# Nanobody variants against a 2Fe-2S domain protein

A loop methionine, flanked by prolines, was the most distinctive residue of this site, a greasy spot among largely polar neighbours. It belonged to the target, a 2Fe-2S iron-sulfur cluster binding domain-containing protein from Gammaproteobacteria. All structures and outcomes described here came from computation, and none was measured in an experiment.

Target sequence: MPSITYIKADNEEITLNVPSGMTLMHGATLNNIDGLLAECGGAMICATCHCYIDQQFVNKIKPASAGERDKLRIVNTPMPNSRLACQIPVTEAIEGIRVYLPASQVLNR

Starting nanobody (VHH): QVQLVESGGGLVQAGGSLRLSCAASGSLSDFDLAGWYRQAPGKQRELVAAIWSDGDTEYADSVKGRFTLSRDNAKNTVYLQMNSLKPEDTAVYYCNVMGRHMYWGQGTQVTVSS

Predicted starting complex, target first:
């Protein structure tokens, strides 16, 4: 199982082993990590699973779709490495990935 | 624990220039992404410019050609040169660095008068 480190807005680190086939969103929500709401359960409707991806892994994950890029426009504090955690499958290629959580999932509507 | 100290903000007339500095208490080479964000009253914080550890830069469309981001690893400092300033650039400017952890500065006010 790949090791995933979630970094909360206060820089608290939580490292979990997450089964391949889940998403970064599932790893966080199943372990009750604050900072991801995932209100739509990963359907990419609500954009409440916003995270920032470690530069070392950007090329090892599936690129954002046009739909994801549209949703990223309304997330709180979008950055160059912003992604939706529900759109990133856990694979062996991302072993040791660091995932930064924003301070708020309140959308910019 | 890293601290960021921002400086260089202030009041300037439209068309003028300012240079913002963000000095990090740790080694700047330890951060994958560093940059400047701004927040005007009643708006969300938005990207102004960011620089990756490999030197790649990104700029908001509204500042391209007017603002230049640079870094000085020897001084652990990120600079934002702001030219041709407009009243719309008025905001609090925040430095951010992201590596093992993510850190924000406390912000510096930039006010551009017409």
């Amino acid at each position: 199982m790949p090791s995933i480190t979630y970094i909360k807005a206060d820089n608290e680190e939580i490292t979990l082993n997450v089964p391949s086939g889940m998403t970064l969103m599932h790893g966080a929500t199943l372990n009750n990590i604050d900072g991801l709401l995932a209100e739509c359960g990963g359907a990419m409707i609500c954009a409440t699973c916003h995270c920032y991806i470690d530069q070392q892994f950007v090329n090892k994950i599936k690129p954002a779709s046009a739909g994801e890029r549209d949703k990223l426009r309304i997330v709180n504090t979008p950055m160059p490495n912003s992604r939706l955690a529900c759109q990133i499958p856990v694979t062996e290629a991302i072993e040791g990935i660091r995932v930064y959580l924003p301070a708020s999932q309140v959308l910019n509507r | 624990q890293v601290q960021l100290v921002e400086s260089g903000g202030g009041l300037v007339q439209a068309g003028g220039s300012l240079r913002l500095s963000c000095a990090a208490s740790g080694s700047l080479s330890d951060f994958d992404l560093a940059g400047w964000y701004r927040q005007a009253p009643g708006k969300q914080r938005e990207l102004v410019a960011a620089i990756w550890s490999d030197g790649d830069t990104e700029y908001a469309d509204s500042v391209k050609g007017r603002f230049t981001l640079s870094r000085d690893n020897a001084k652990n400092t990120v600079y934002l040169q702001m030219n041709s300033l407009k009243p719309e650039d008025t905001a609090v400017y925040y430095c951010n660095v992201m590596g093992r952890h993510m850190y924000w500065g406390q912000g510096t006010q930039v006010t551009v008068s017409s």

Numbering runs sequentially along each chain and follows no antibody scheme. In the starting model, the binder's framework lay against the target's M79 and P80, while CDR1 and CDR2 met the target's helical Q55. CDR3 ran along target strands carrying N11, E13, Y52, R98 and Y100. Each variant was made from the best design so far and compared with it.

## D32T

The CDR1 mutation D32T was predicted to be advantageous. The binder's aspartate had rested against target Q55, with its negative charge close to that of target D54. Threonine instead formed hydrogen bonds with target D54 and the backbone of target Q55, so a likely repulsion gave way to a polar match.

Nearby, the binder's S53 and D54 gained hydrogen bonds to target Q55. Binder M98 reached target N81, although binder M102 lost touch with target M79. This variant became the best design so far.

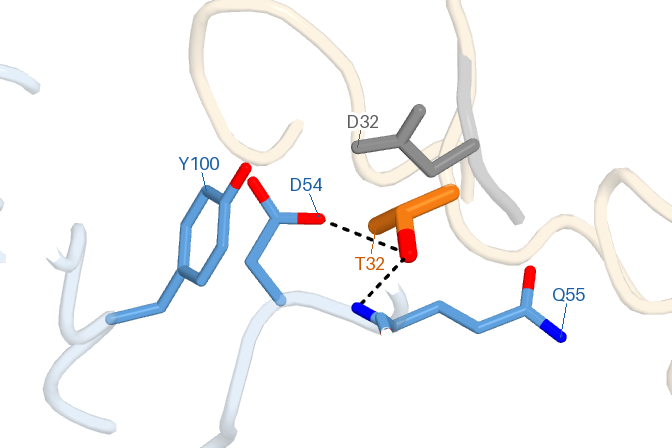
D32T beside target D54, Q55 and Y100, with the old side chain in gray, the new one in orange and the target's residues in blue. Each close-up shows one of several predicted models, with close polar atoms joined by dashes; the text goes by what most predictions agree on, which may be fewer bonds.

## L33K and W52F

Combining L33K in CDR1 with W52F in CDR2 was predicted to be severely damaging. Binder L33 had touched target P80, and binder W52 had spanned target Q55, P80 and N81. The variant could not be placed reliably on the target, so its new contacts were unknown. A charged lysine may have been a poor partner for the nonpolar proline, but its effect could not be separated from that of the smaller ring at position 52.

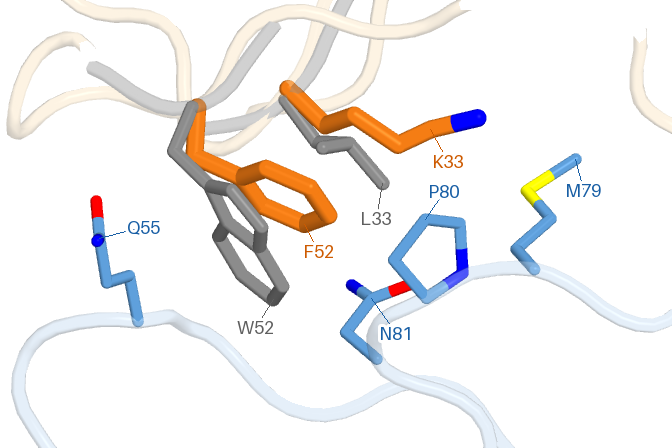
L33K and W52F laid onto the earlier design's pose, with target Q55, M79, P80 and N81.

## R100L

With R100L in CDR3, the nanobody was expected to be a weaker binder. Its arginine had formed a salt bridge with target E13, despite lying near the positive charge of target R98. Leucine kept the backbone hydrogen bond to target R98 and removed both charge interactions. The attraction to the glutamate was apparently worth more than relief from the neighbouring arginine.

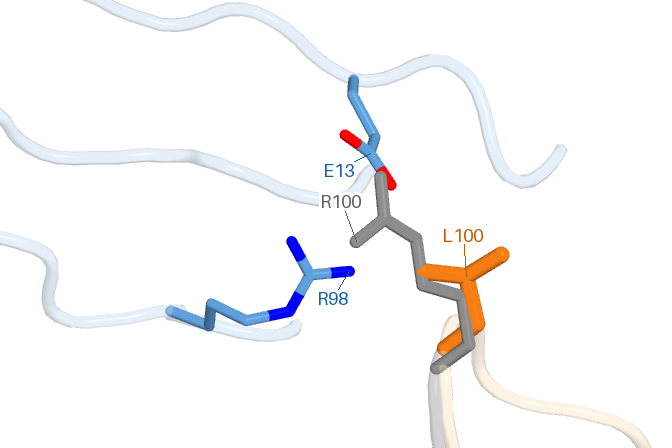
R100L with target E13 and R98.

## L33F

On its own, L33F in CDR1 was predicted to be highly damaging. The binder's leucine had sat against target P80, and with phenylalanine no dependable binding arrangement emerged. Both side chains are hydrophobic, so greasiness alone was not enough. A rigid ring may have been too bulky beside the target loop, which, together with the lysine variant, suggested a preference for a compact aliphatic residue.

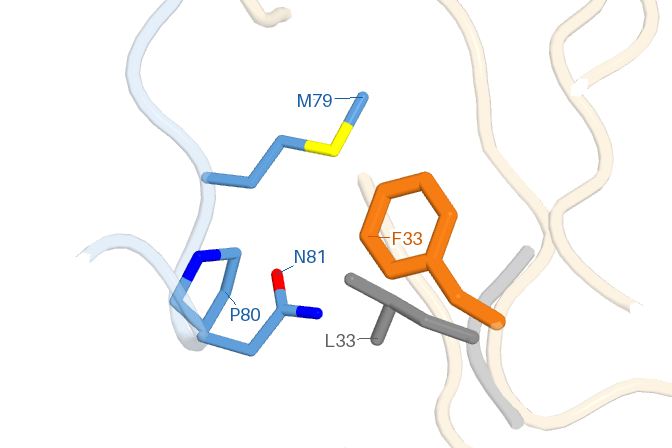
L33F near target M79, P80 and N81.

## S53L and R100L

The variant carrying S53L in CDR2 and R100L in CDR3 was expected to be a much weaker binder. Binder S53 had hydrogen-bonded to target Q55 through both side chain and backbone, and binder R100 had paired with target E13. The model gave no trustworthy placement for the variant. Because R100L alone had cost less, S53L appeared to add to the harm, perhaps by putting a larger, nonpolar group against the glutamine.

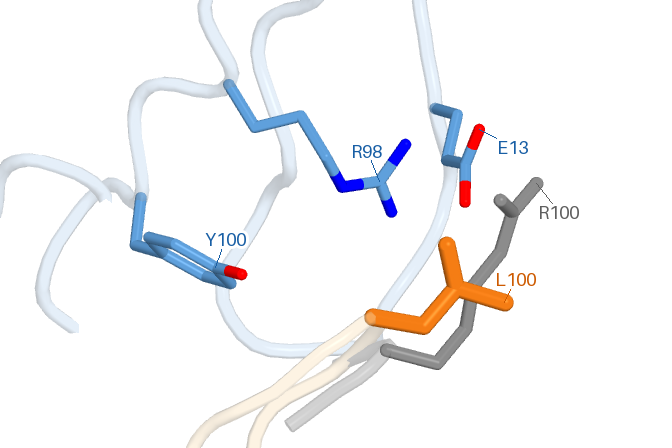
R100L, one of this variant's mutations, with target E13, R98 and Y100.

## W52N and G99A

Together, W52N in CDR2 and G99A in CDR3 were predicted to be advantageous. The binder's tryptophan had covered target Q55, P80 and N81. Asparagine touched only the glutamine but added a hydrogen bond to it, as suits a pair of amides that can each donate and accept. Binder A99 kept the glycine's backbone hydrogen bond to target Y100, and may have made the loop less flexible.

Binder L33 gained contact with target M79, while binder S53 gave up its hydrogen bonds to target Q55. Neither mutation was tested alone, so the credit belonged to the pair. Both joined D32T in the best design so far.

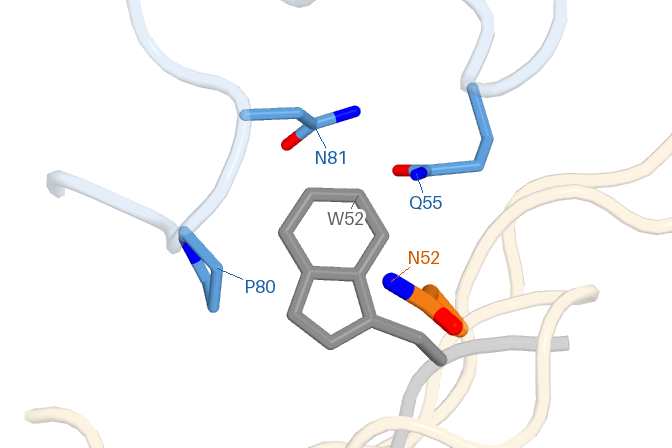
W52N with target Q55, P80 and N81.

## S53E

A weaker binder was expected from S53E in CDR2. By this stage the binder's serine only grazed target Q55. Glutamate made fuller contact with that residue but brought a negative charge close to target D54. This probably recreated the kind of repulsion that D32T had removed.

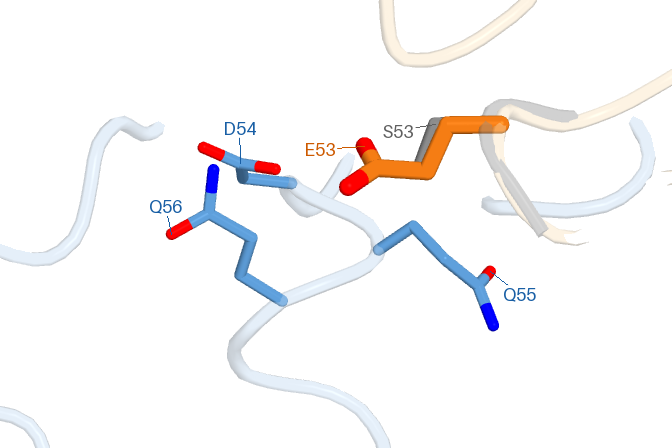
S53E with target D54, Q55 and Q56.

## N52H and M98L

The pairing of N52H in CDR2 with M98L in CDR3 was predicted to be very damaging. Binder N52 had hydrogen-bonded to target Q55, and binder M98 had nestled among target Y52, M79, N81 and Y100. The variant's position on the target was too uncertain to read contacts from. Histidine may not have matched the amide's geometry, and branched leucine may have fitted less well than flexible methionine. Either or both could have been responsible.

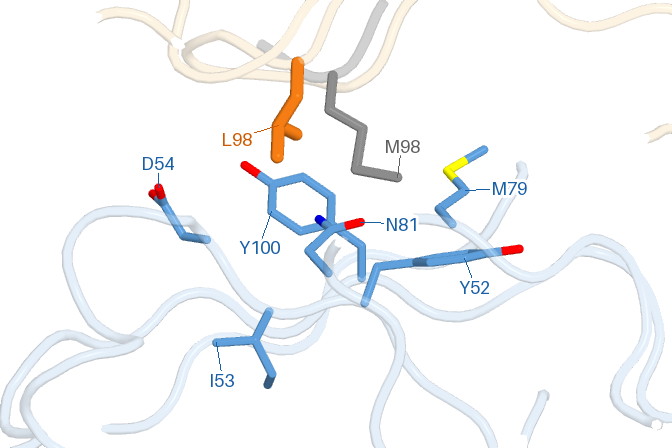
M98L amid target Y52, I53, D54, M79, N81 and Y100.

## A99T and R100G

Changing adjacent CDR3 residues with A99T and R100G was predicted to be damaging. Binder A99 had made a backbone hydrogen bond to target Y100, which threonine hardly reached. Glycine at binder position 100 bonded through its backbone to target R98 and Y100, but the salt bridge to target E13 was gone.

Binder M102 gained a backbone hydrogen bond to target N11, and binder M98 lost contact with target N81. As with R100L, backbone bonding did not seem to make up for the missing charge pair, although the threonine may have shared the blame.

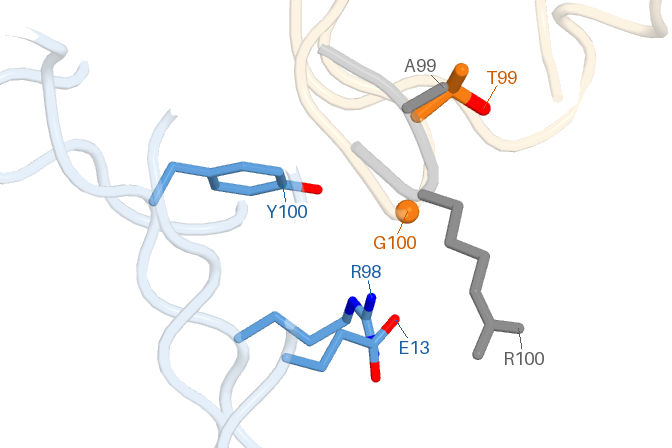
A99T and R100G with target E13, R98 and Y100.

## D54K and Y103L

With D54K in CDR2 and Y103L in CDR3, the design was expected to be a far weaker binder. The binder's D54 had hydrogen-bonded to target Q55, whereas lysine merely brushed target N59. Binder position 103 stayed at the fringe of target N11 with either side chain.

Binder N52 also lost its hydrogen bond to target Q55. Binder T32 still touched that glutamine but lost its bond to the glutamine's backbone and its contact with target Y100. These losses pointed toward D54K disturbing the polar network, without ruling out a contribution from Y103L.

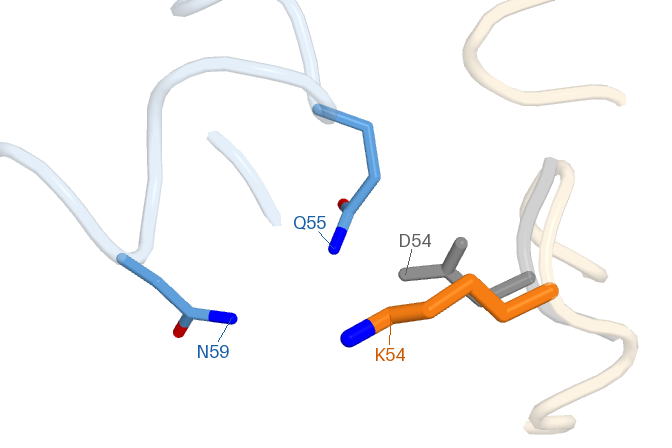
D54K with target Q55 and N59.

## T32V and M98L

Severe damage was predicted for T32V in CDR1 combined with M98L in CDR3. Binder T32 had hydrogen-bonded to target D54 and the backbone of target Q55 while leaning on target Y100, and binder M98 had lain between the target's tyrosines and its M79 loop. No credible complex was obtained. Valine resembles threonine in shape but lacks the hydroxyl needed for side-chain hydrogen bonds. M98L had now appeared in two very unfavourable variants, though always with another mutation.

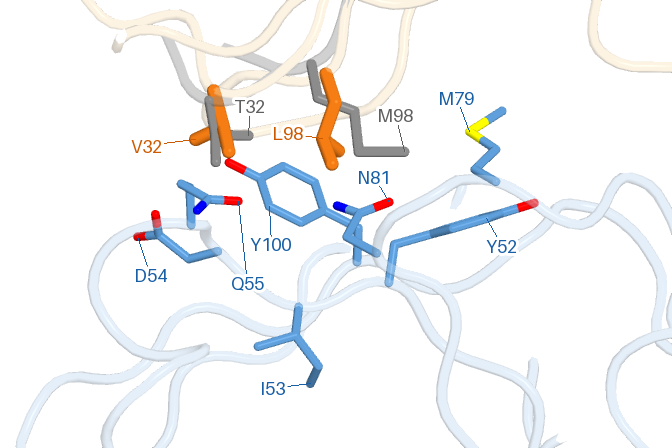
T32V and M98L laid onto the earlier design's pose, with target Y52, D54, Q55, M79, N81 and Y100.

## M98T

The single CDR3 mutation M98T was predicted to be strongly damaging. Where methionine had reached target Y52, M79, N81 and Y100, the shorter threonine touched only Y100. Binder T32 also lost its hydrogen bonds to target D54 and Q55 and its contact with target Y100.

Binder M102 settled against target M79 and Y100, and binder R100 gained a backbone bond to target Y100, but these did not compensate. The long, unbranched methionine seemed both to fill this hollow and to help keep CDR1 seated.

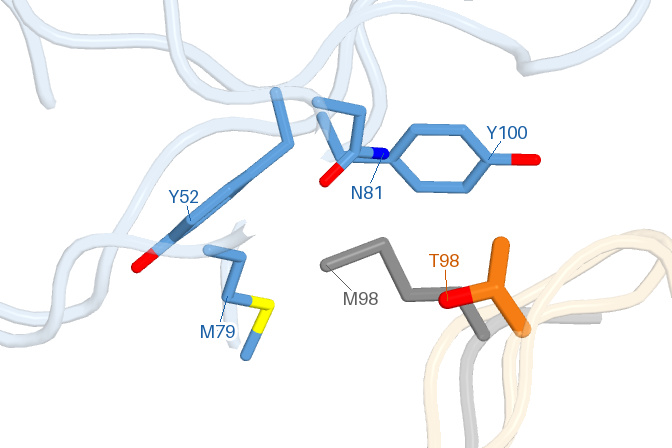
M98T with target Y52, M79, N81 and Y100.

## N96Y

N96Y, at the base of CDR3, was expected to give a weaker binder. Asparagine and tyrosine both lay against target M79. The binder's framework Y37 even gained a contact with target T77 and a hydrogen bond to the backbone of target P78. The contacts did not explain the decline.

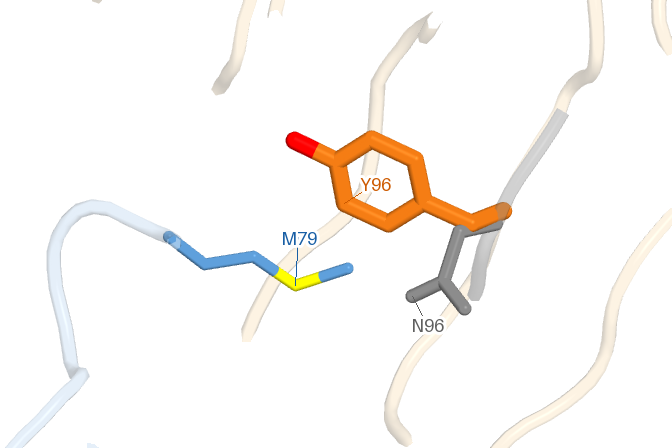
N96Y beside target M79.

## D54K and Y103R

When D54K in CDR2 was paired with Y103R in CDR3, the result was predicted to be highly damaging. Lysine again gave up the aspartate's hydrogen bond to target Q55 and only skimmed target N59. Arginine, like the tyrosine before it, was marginal to target N11. Binder N52 lost its hydrogen bond to target Q55, and binder T32 its contact with target Y100. Similar losses with different residues at position 103 made D54K the likelier cause, though it was never isolated.

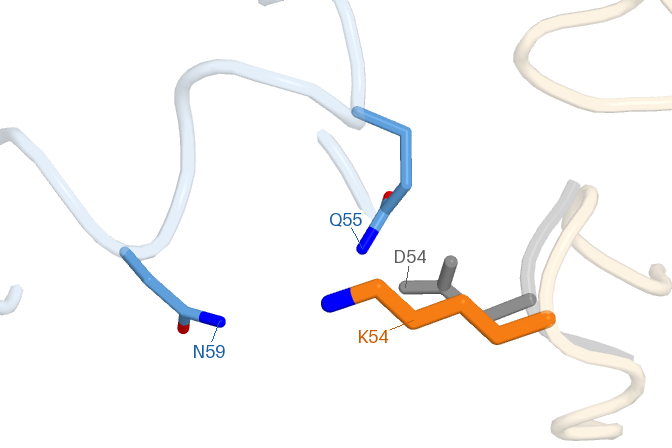
D54K, from the variant that also carried Y103R, with target Q55 and N59.

## N96K and A99R

A much weaker binder was expected from the CDR3 mutations N96K and A99R. Binder N96 had touched target M79, and binder A99 had bonded through its backbone to target Y100. The model could not settle on a convincing way for the variant to bind. Long, charged side chains may have crowded these positions or been poorly hydrated there, but their separate effects were unknown.

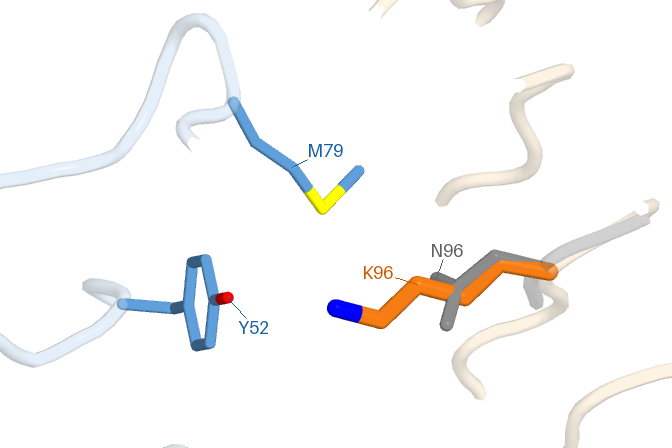
N96K near target Y52 and M79.

## E58M

In CDR2, E58M was predicted to be severely damaging. Methionine rested against target P80 just as glutamate had, and a nonpolar residue might have seemed the better partner for proline. However, binder N52 lost its hydrogen bond to target Q55, while binder T32 gained some contact with target D54. The glutamate may have helped hold CDR2 in position, though the contacts only partly accounted for so large a drop.

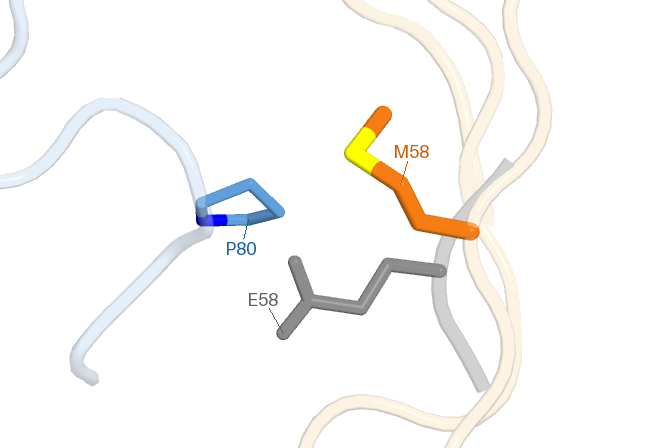
E58M beside target P80.

## D54Q

The CDR2 mutation D54Q was predicted to be damaging. The binder's aspartate had hydrogen-bonded to target Q55, but glutamine found no lasting partner on the target. Binder Y37 gained contact with target T77, which did not offset the change. Glutamine and lysine are both longer than aspartate and lack its negative charge, so either length or charge could explain why neither kept the bond.

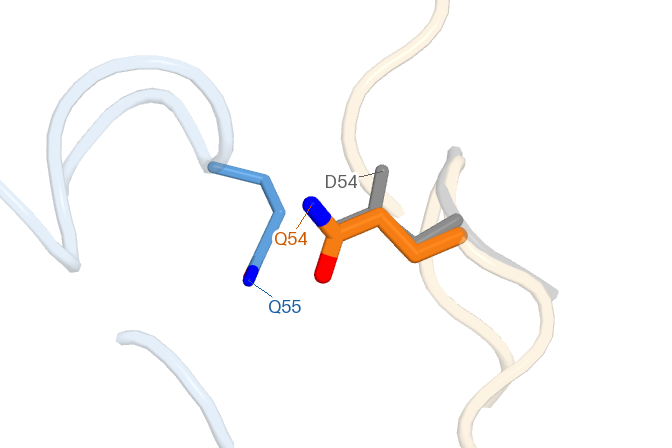
D54Q with target Q55.

## S53K

With S53K in CDR2, the nanobody was expected to be a weaker binder. Serine had been in faint contact with target Q55, and lysine was equally marginal to target Q56. It formed no salt bridge with target D54, so a charge opposite to that of S53E brought no benefit. The contacts offered no clear cause, though the leucine, glutamate and lysine variants all fitted a preference for a small residue here.

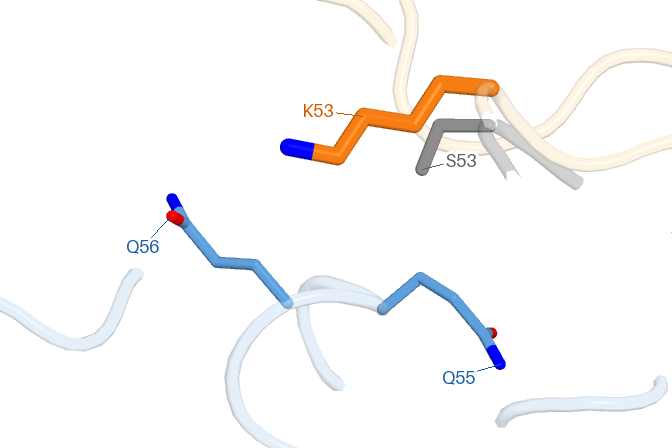
S53K with target Q55 and Q56.

## The resulting design

The best design overall carried D32T, W52N and G99A. It was expected to be a much stronger binder than the starting nanobody, although its modelled interface was only moderately certain.

Final sequence: QVQLVESGGGLVQAGGSLRLSCAASGSLSDFTLAGWYRQAPGKQRELVAAINSDGDTEYADSVKGRFTLSRDNAKNTVYLQMNSLKPEDTAVYYCNVMARHMYWGQGTQVTVSS

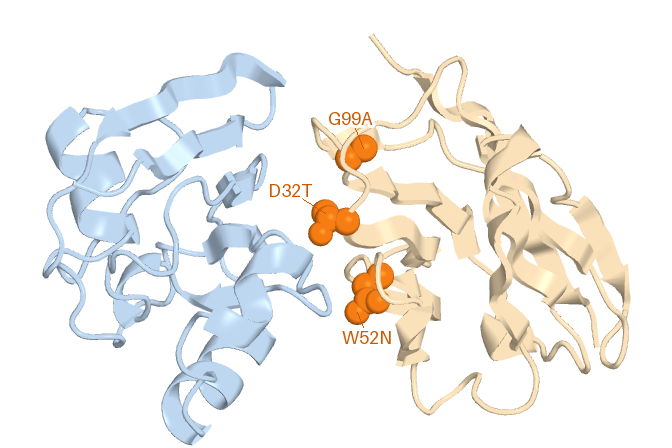
The whole final complex, with the target in pale blue, the binder in pale orange and the side chains that differ from the start as orange spheres.

## What this target wanted from a binder

Around target D54 and Q55, the predictions favored short hydrogen-bonding side chains on the binder: threonine at 32, asparagine at 52 (introduced together with alanine at 99) and aspartate at 54, with a small serine at 53. Acidic residues at binder positions 32 and 53 sat unfavourably close to the target's aspartate, and longer replacements at 54 lost the bond to its glutamine.

Around target M79 and P80, they favored a close fit over added bulk or greasiness. Binder M98 bridged this loop and the target's Y52 and Y100, and the binder's L33, E58 and N96 each fared better than the alternatives tried. The framework residues Y37, L47 and W104 also lined this patch, with Q44 reaching target N108, but none of these was varied.

Along the target's strands, they favored a small binder residue at 99, bonding through its backbone to target Y100, and arginine at 100 for the salt bridge to target E13. Binder H101, also never varied, hydrogen-bonded to target N11 and E13. The changes to avoid, by these predictions, were removing that salt bridge, replacing binder M98 with a shorter residue, putting large or charged groups against the methionine loop, and loosening the hydrogen bonds around target Q55.